# Designing a minibinder against a Pontibacter protein

The target is a carboxypeptidase-like regulatory domain-containing protein from Pontibacter, possibly a single domain of it.

Target sequence: MILIFCSSTNSFGQNKIISGRIIDEHLNPLADAVIQTLDSTYAARADKDGYYVLKVPEETKRIKAWAVGMETETFNLSNNCEFNLILFDNIIAEFETKAEHQERYKNRKRELPRLCKEAINKGIIDKNKPCS

Starting binder: NPLDEGEGGEPTPEVLARIQRMPELFKIMVKLLQRLGVTNVTNQEKRKIARAVVDLPDPRAALARIAEELKRQ

Structure prediction before any mutation:
């Protein structure tokens, strides 16, 4: 019976609710995007307007987001519980190596601060908000 | 039907597995449209097409038929 006390009781964490909107680089909502913990234990599906609600362990610091046709990306929550996301199209170019694709994607992500500011100014997403 | 597009919420393992099959169908559609010279189909439309065919008996054949129809438009 020692195993019951040692192994089965090792995680008594509280959960927190992360919520927000997922949009693409054209500021359109991404219905059916998936937001999940890195180990995939906790997952949520965005609704028709791109909104999601994800319940995760309190200590969760990073999430992964993906959608069909989009680049998969990992995000640091930075102690936010309202967390809004932009995903970039996975653009498939002929004759490009994996490394060249990654570099081009990195360069496209340089637009992320401007896209976030535009989306906030247009009322499409809110600023991220800390956990209470 | 819990598999309806845009429902949101916590996905069941079945819903998640279904969605996970869609990226390959999307890539196939991209390649078909490139080969046929069709350039005016948005990614949102391609996602809807992948969803529409994912549960069919032969999704690749369905994609080929849809791509040909899009070419005629």
């Amino acid at each position: 019976m020692i195993l019951i006390f040692c192994s089965s009781t090792n995680s008594f964490g509280q959960n927190k609710i992360i919520s927000g909107r997922i949009i693409d680089e054209h500021l359109n909502p991404l219905a059916d995007a998936v937001i999940q913990t890195l180990d995939s234990t906790y997952a949520a599906r965005a609704d028709k307007d791109g909104y999601y609600v994800l319940k995760v362990p309190e200590e969760t610091k990073r999430i992964k987001a993906w959608a069909v046709g989009m680049e998969t990306e990992t995000f640091n929550l930075s102690n936010n519980c309202e967390f809004n996301l932009i995903l970039f199209d996975n653009i498939i170019a002929e004759f490009e190596t994996k490394a060249e694709h990654q570099e081009r994607y990195k360069n496209r992500k340089r637009e992320l601060p401007r896209l976030c500011k535009e989306a906030i100014n247009k009322g499409i997403i809110d600023k991220n908000k800390p956990c209470s | 039907n819990p598999l309806d597009e845009g429902e949101g919420g916590e996905p069941t393992p079945e819903v998640l597995a279904r969605i996970q099959r869609m990226p390959e169908l999307f890539k196939i559609m991209v390649k078909l449209l490139q080969r046929l010279g069709v350039t005016n189909v948005t990614n949102q439309e391609k996602r809807k097409i992948a969803r529409a065919v994912v549960d069919l008996p032969d999704p690749r054949a369905a994609l080929a038929r849809i791509a040909e129809e899009l070419k005629r438009q």

All structures and outcomes here are computed predictions, with no measured affinities behind them.

## 1. Binder positions 26 and 44

What happens with glutamine in place of Phe26 and leucine in place of Gln44? The predicted effect is negative, so the starting binder remains the baseline. Phe26, in helix 1, rests against the target's Val68 and Gly69, while Gln44, in helix 2, only grazes its Asn28 and Pro29. The variant cannot be placed on the target with confidence. Losing the aromatic ring may matter, but the two changes cannot be separated.

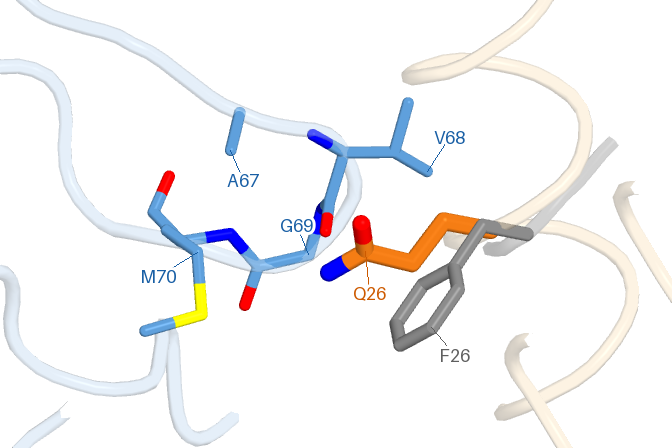
Glutamine in place of Phe26, overlaid on the earlier pose near Ala67, Val68, Gly69 and Met70, with the old side chain gray, the new one orange and target residues blue. Dashes in these pictures mark polar contacts in a single prediction; the text follows the consensus of the predictions, so the two can differ.

## 2. Binder position 5

How does the binder fare with arginine in place of Glu5? This change is predicted to be deleterious and is dropped. Glu5, in the N-terminal loop, lies near the target's Asp32, which is also negative. Reversing the charge might seem to relieve a repulsion, yet no reliable pose emerges, and the contacts do not show why.

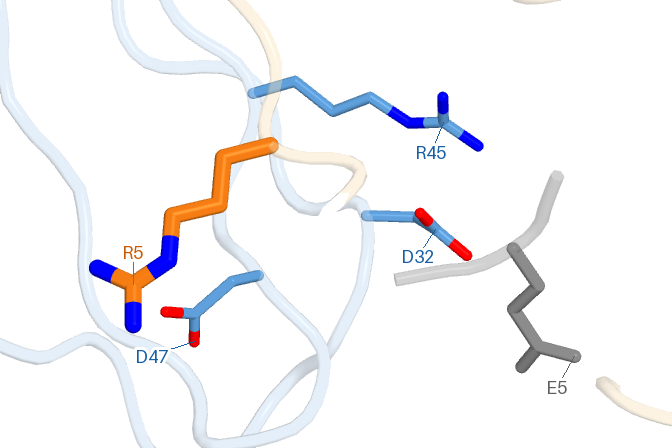
Arginine in place of Glu5, overlaid on the earlier pose beside target Asp32, Arg45 and Asp47.

## 3. Binder position 15

What follows from glutamate in place of Val15? The predicted effect is strongly positive, and this variant becomes the baseline. Valine, in helix 1, simply leans on the target's Arg45. Glutamate keeps that contact and adds a salt bridge, which plausibly contributes to the gain.

The rest of the interface shifts too. Binder Asn43 and Gln44 gain hydrogen bonds to the target's Gly69 backbone and Asp24, respectively. In the loop, Glu5 no longer sits close to target Asp32, and Gly6 loses its bonds to Asp32 and Lys48.

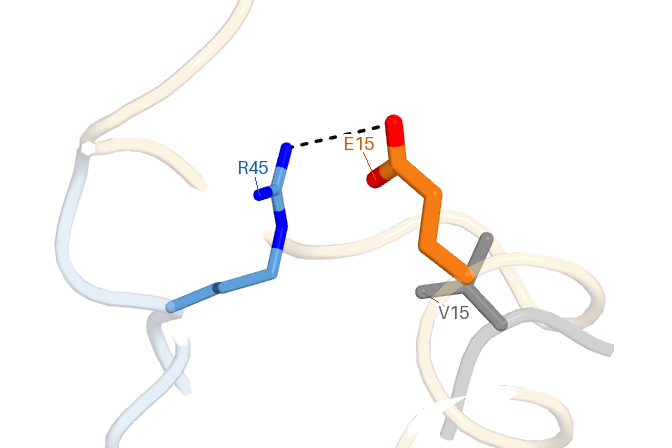
Glutamate in place of Val15, with target Arg45.

## 4. Binder position 44

What does glutamate in place of Gln44 do? It is predicted to be deleterious, and glutamine stays. In this baseline, Gln44 hydrogen-bonds to the target's Asp24 and Pro29 backbone. Glutamate holds no lasting contact, probably because it lacks the amide donor and brings negative charge toward an aspartate. The neighboring Asn43 also loses its bond to target Gly69, and Arg47 slips off target Leu30.

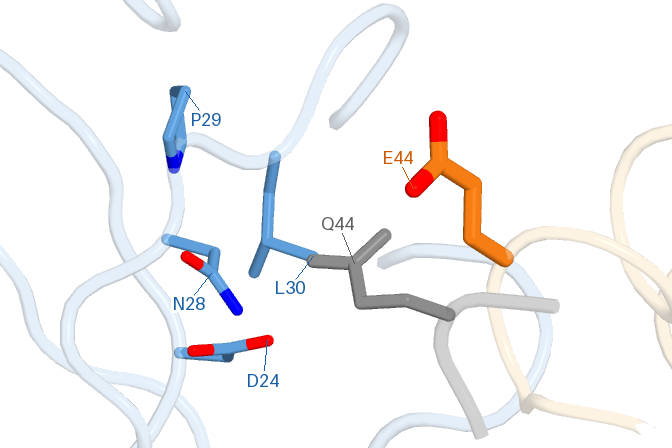
Glutamate in place of Gln44, near target Asp24, Asn28, Pro29 and Leu30.

## 5. Binder position 8

How does histidine in place of Gly8 turn out? The predicted effect is negative, leaving the baseline unchanged. This loop glycine lightly brushes the target's Arg45, Asp47, Tyr51 and Val53, whereas histidine brushes only Val53. Such faint contacts explain little, though the loop may benefit from glycine's flexibility.

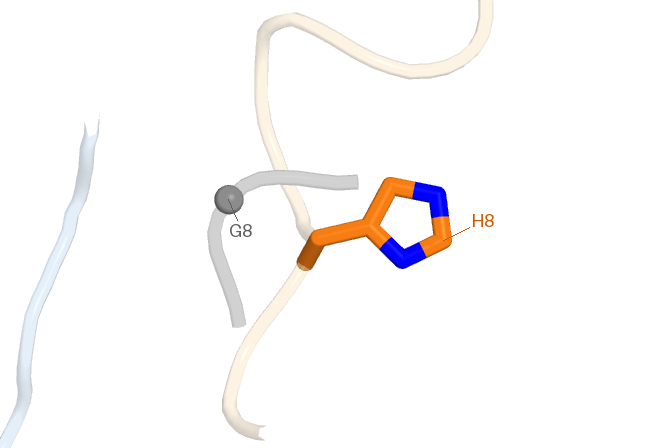
Histidine in place of Gly8, with the old binder overlaid on the new pose and no target residue close enough to draw.

## 6. Binder positions 15 and 51

What comes of lysine in place of Glu15 and leucine in place of Arg51? The pair is predicted to be strongly deleterious and is discarded. Glu15 forms a salt bridge with the target's Arg45, and Arg51, in helix 2, forms one with its Asp32. Neither replacement can make the same pairing, and lysine would put positive charge beside an arginine. The variant has no trustworthy pose, and how much each change costs is unknown.

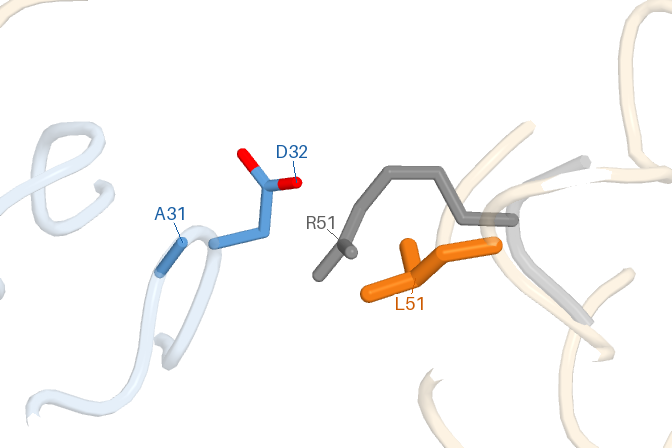
Leucine in place of Arg51, near target Ala31 and Asp32.

## 7. Binder position 23

What is the result of asparagine in place of Pro23? A large positive effect is predicted, making this the new baseline. Both residues lie against the target's Val68, but asparagine also hydrogen-bonds to the Gly69 backbone, a likely source of the gain. Removing a proline may also steady helix 1.

Elsewhere, binder Pro11 meets target Arg45, and Arg47 forms a salt bridge with target Asp24. Binder Asn43 gives up its own bond to Gly69, and Gln44 its bond to Pro29.

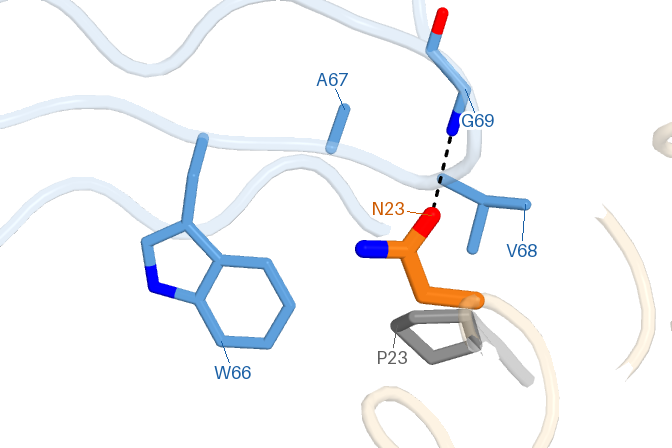
Asparagine in place of Pro23, with target Trp66, Ala67, Val68 and Gly69.

## 8. Binder position 44

What does glutamate in place of Gln44 do on this baseline? Here it is predicted to be neutral, and it is not adopted. Gln44 now only skims the target's Asn28, so little is lost when glutamate makes no stable contact. Read alongside variant 4, this suggests that the change is costly when it interrupts working hydrogen bonds.

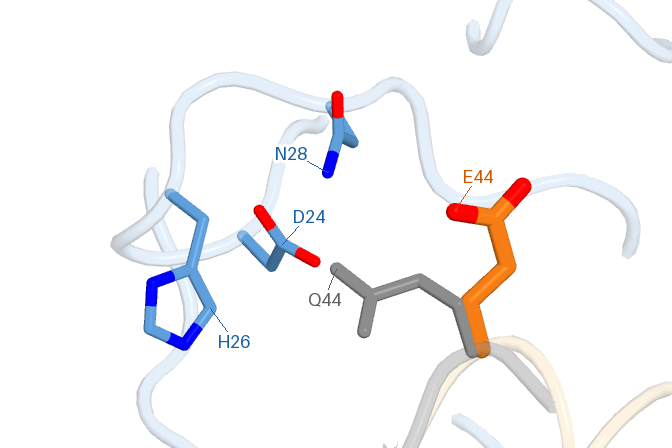
Glutamate in place of Gln44, near target Asp24, His26 and Asn28.

## 9. Binder position 16

What happens with valine in place of Leu16? The predicted effect is negligible, so leucine stays. From helix 1, leucine reaches the target's Val34, while the shorter valine touches Trp66 instead. One nonpolar contact appears to stand in for the other.

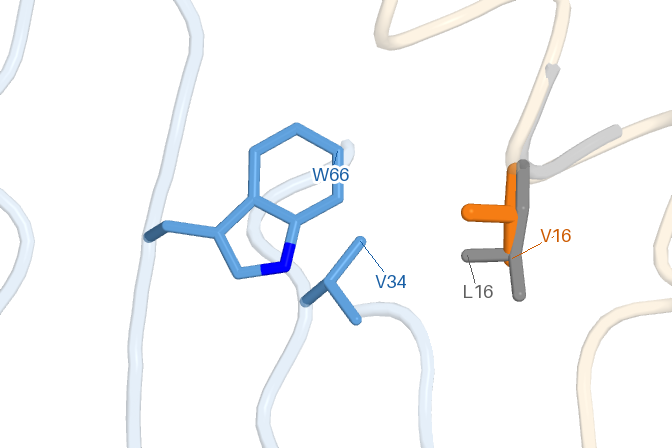
Valine in place of Leu16, with target Val34 and Trp66.

## 10. Binder position 26

How does leucine in place of Phe26 fare? It is predicted to be strongly deleterious, and the baseline stands. Leucine still contacts the target's Val68 and Gly69 and adds Ile91. Helix 2 also gains contacts around target Asp89, while binder Gln34 loses its hydrogen bond to the Ile92 backbone.

These contacts do not readily explain so large a drop. One possibility is that a flat ring fits over the exposed backbone of Gly69 better than a branched side chain does.

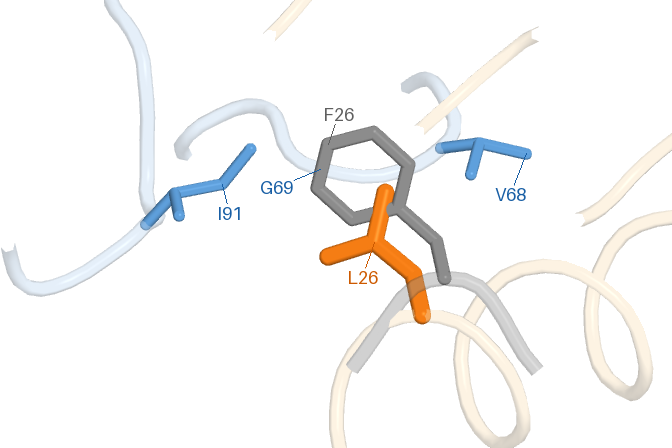
Leucine in place of Phe26, with target Val68, Gly69 and Ile91.

## 11. Binder positions 26 and 27

What follows from histidine in place of Phe26 and phenylalanine in place of Lys27? Together they have a positive predicted effect, and both enter the baseline. Histidine keeps a flat ring against the target's Val68 and Gly69. Next to it in helix 1, phenylalanine settles onto target Ile92, which lysine only grazed.

Binder Gln34 now contacts target Glu94, and Asn43 regains its bond to the Gly69 backbone, although Arg47 loses its salt bridge to Asp24. Neither change is tested alone, so the credit belongs to the pair.

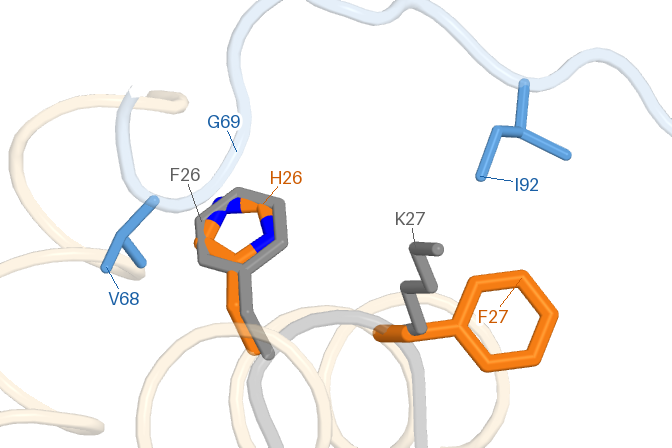
Histidine in place of Phe26 and phenylalanine in place of Lys27, with target Val68, Gly69 and Ile92.

## 12. Binder position 26

What comes of aspartate in place of His26? The prediction is a negative effect, so histidine is retained. Aspartate still reaches the target's Val68 but no longer covers Gly69. Binder Arg47 recovers its salt bridge with Asp24 while losing hydrogen bonds to the backbones of target Ala31 and Val68. As with leucine, and with glutamine in its paired variant, giving up the ring goes with a poorer outcome.

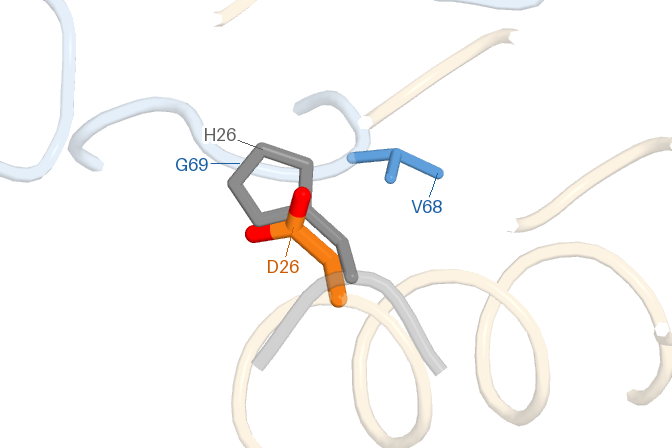
Aspartate in place of His26, near target Val68 and Gly69.

## 13. Binder positions 10 and 15

What happens with methionine in place of Glu10 and tryptophan in place of Glu15? The combination is predicted to be neutral and is not kept. In the loop, methionine rests on the target's Ala43, which glutamate hardly reached. Tryptophan trades the Arg45 salt bridge for packing across target Asp32, Val34 and Arg45.

Binder Phe27 gains contacts, while Glu5, Gly6 and Pro11 lose some. The added packing may offset those losses and the missing charge pair.

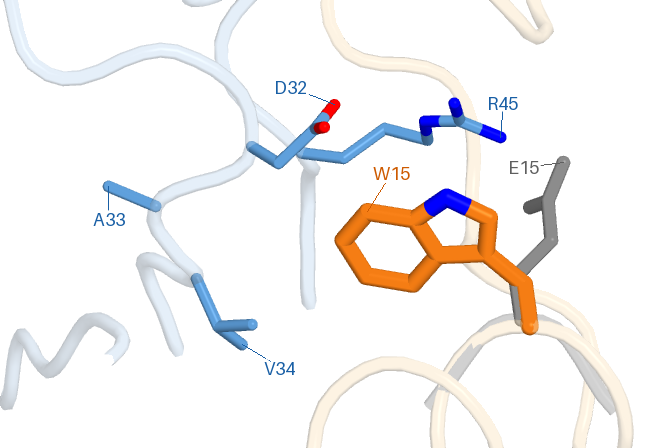
Tryptophan in place of Glu15, with target Asp32, Ala33, Val34 and Arg45.

## 14. Binder position 6

What does serine in place of Gly6 do? No appreciable effect is predicted, and glycine stays. In this baseline, Gly6 again makes a backbone-to-backbone hydrogen bond with the target's Lys48. Serine loses it and only brushes that area, while binder Glu5 leaves target Ala31. These loop contacts therefore seem dispensable.

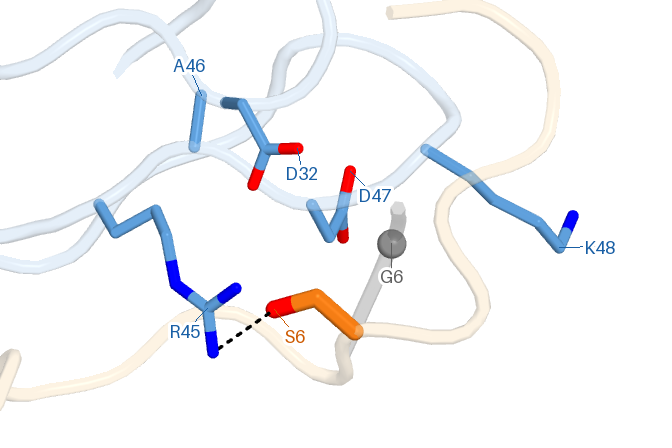
Serine in place of Gly6, near target Asp32, Arg45, Ala46, Asp47 and Lys48.

## 15. Binder positions 19 and 27

How does the binder fare with leucine in place of Ile19 and glutamate in place of Phe27? This variant is predicted to be neutral, so the baseline holds. Ile19, in helix 1, touches the target's Asp32, Arg45 and Trp66, and leucine keeps only Trp66. Glutamate still lies against target Ile92, presumably through the nonpolar part of its side chain. Position 27 does not appear to require an aromatic ring.

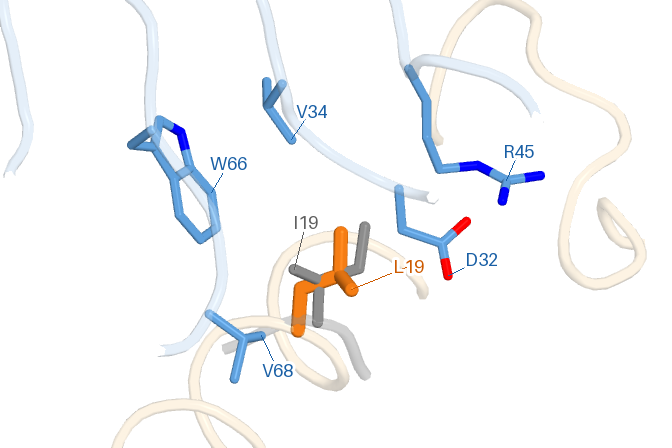
Leucine in place of Ile19, near target Asp32, Val34, Arg45, Trp66 and Val68.

## 16. Binder position 10

What is the result of valine in place of Glu10? The predicted effect is minimal, and the change is left out. Both side chains scarcely reach the target's Ala43, which probably explains why this loop position accepts either a charged or a nonpolar residue.

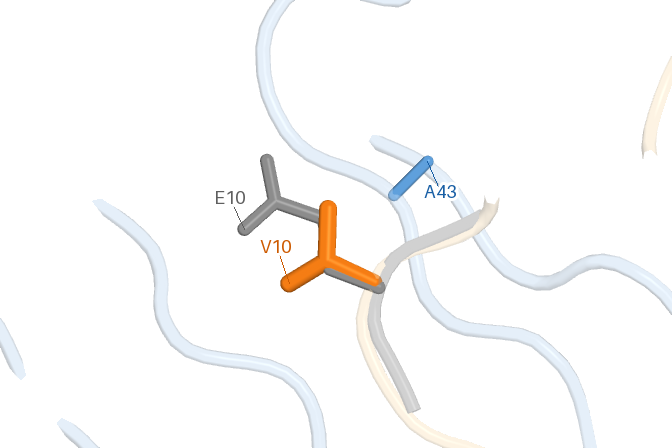
Valine in place of Glu10, near target Ala43.

## 17. Binder positions 6 and 15

What follows from alanine in place of Gly6 and isoleucine in place of Glu15? The pair is predicted to be neutral, and neither is carried forward. Alanine preserves the backbone bond to the target's Lys48 and adds contact with Asp47. Isoleucine leans on target Arg45 without a salt bridge.

Despite the large gain over valine in variant 3, glutamate thus seems replaceable on this baseline. Alanine may compensate, or the changes adopted since may have reduced reliance on the bridge.

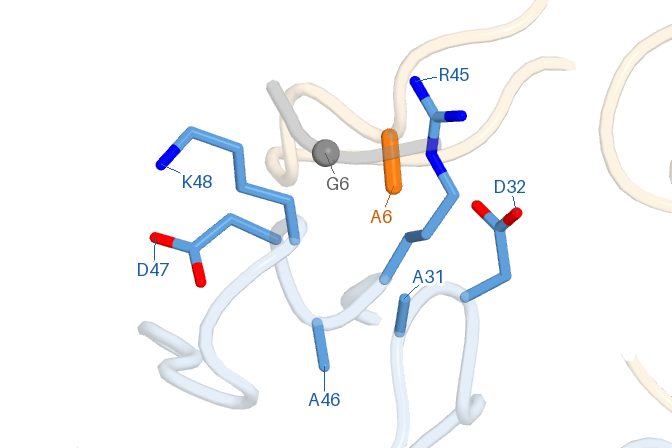
Alanine in place of Gly6, with target Ala31, Asp32, Arg45, Ala46, Asp47 and Lys48.

## 18. Binder positions 27 and 47

What comes of alanine in place of Phe27 and glutamine in place of Arg47? The predicted effect is neutral, leaving the baseline as it is. Alanine loses the contact with target Ile92, as does binder Val30. Arg47, in helix 2, touches the target's Leu30 and Val68 and hydrogen-bonds to the Ala31 and Val68 backbones. Glutamine retains only the Val68 interactions. A renewed bond from binder Gln44 to target Asp24 may help balance the losses.

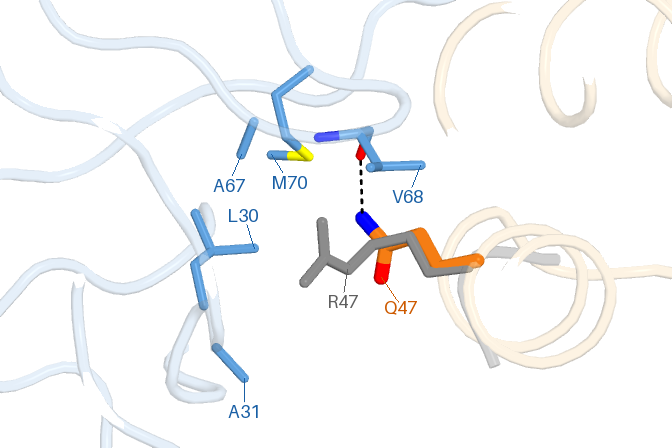
Glutamine in place of Arg47, near target Leu30, Ala31, Ala67, Val68 and Met70.

## What this target wants from a binder

The best design is variant 11, which differs from the start at Glu15, Asn23, His26 and Phe27. Its predicted interface is confident and far better than that of the starting binder.

Final binder: NPLDEGEGGEPTPEELARIQRMNELHFIMVKLLQRLGVTNVTNQEKRKIARAVVDLPDPRAALARIAEELKRQ

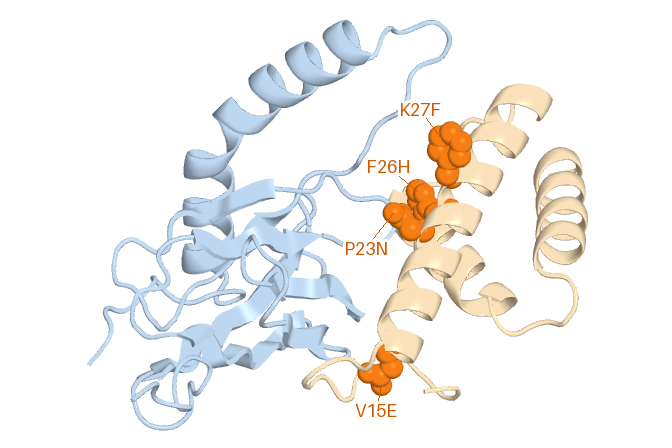
The final complex, with the target pale blue, the binder pale orange and the side chains that differ from the start as orange spheres.

The predictions favor close attention to the target's Val68 and Gly69. Binder position 23 does well with an asparagine that bonds to the backbone there, and position 26 with a flat ring, either phenylalanine or histidine. From helix 2, Asn43 and Arg47 bond to the same stretch, although glutamine at 47 is tolerated in a paired change.

Around the target's Arg45 and Asp32, the predictions favor complementary charges, supplied by binder Glu15 and Arg51. Tryptophan or isoleucine can also serve at 15 in paired changes on the final baseline. Nonpolar residues at 16 and 19 cover target Val34 and Trp66 with some freedom of shape, and positions 6, 10 and 27 appear permissive.

The predictions argue against leucine or aspartate at 26, arginine at 5, histidine at 8, and glutamate at 44 where glutamine is hydrogen-bonding. They also disfavor glutamine at 26 combined with leucine at 44 and, strongly, lysine at 15 combined with leucine at 51.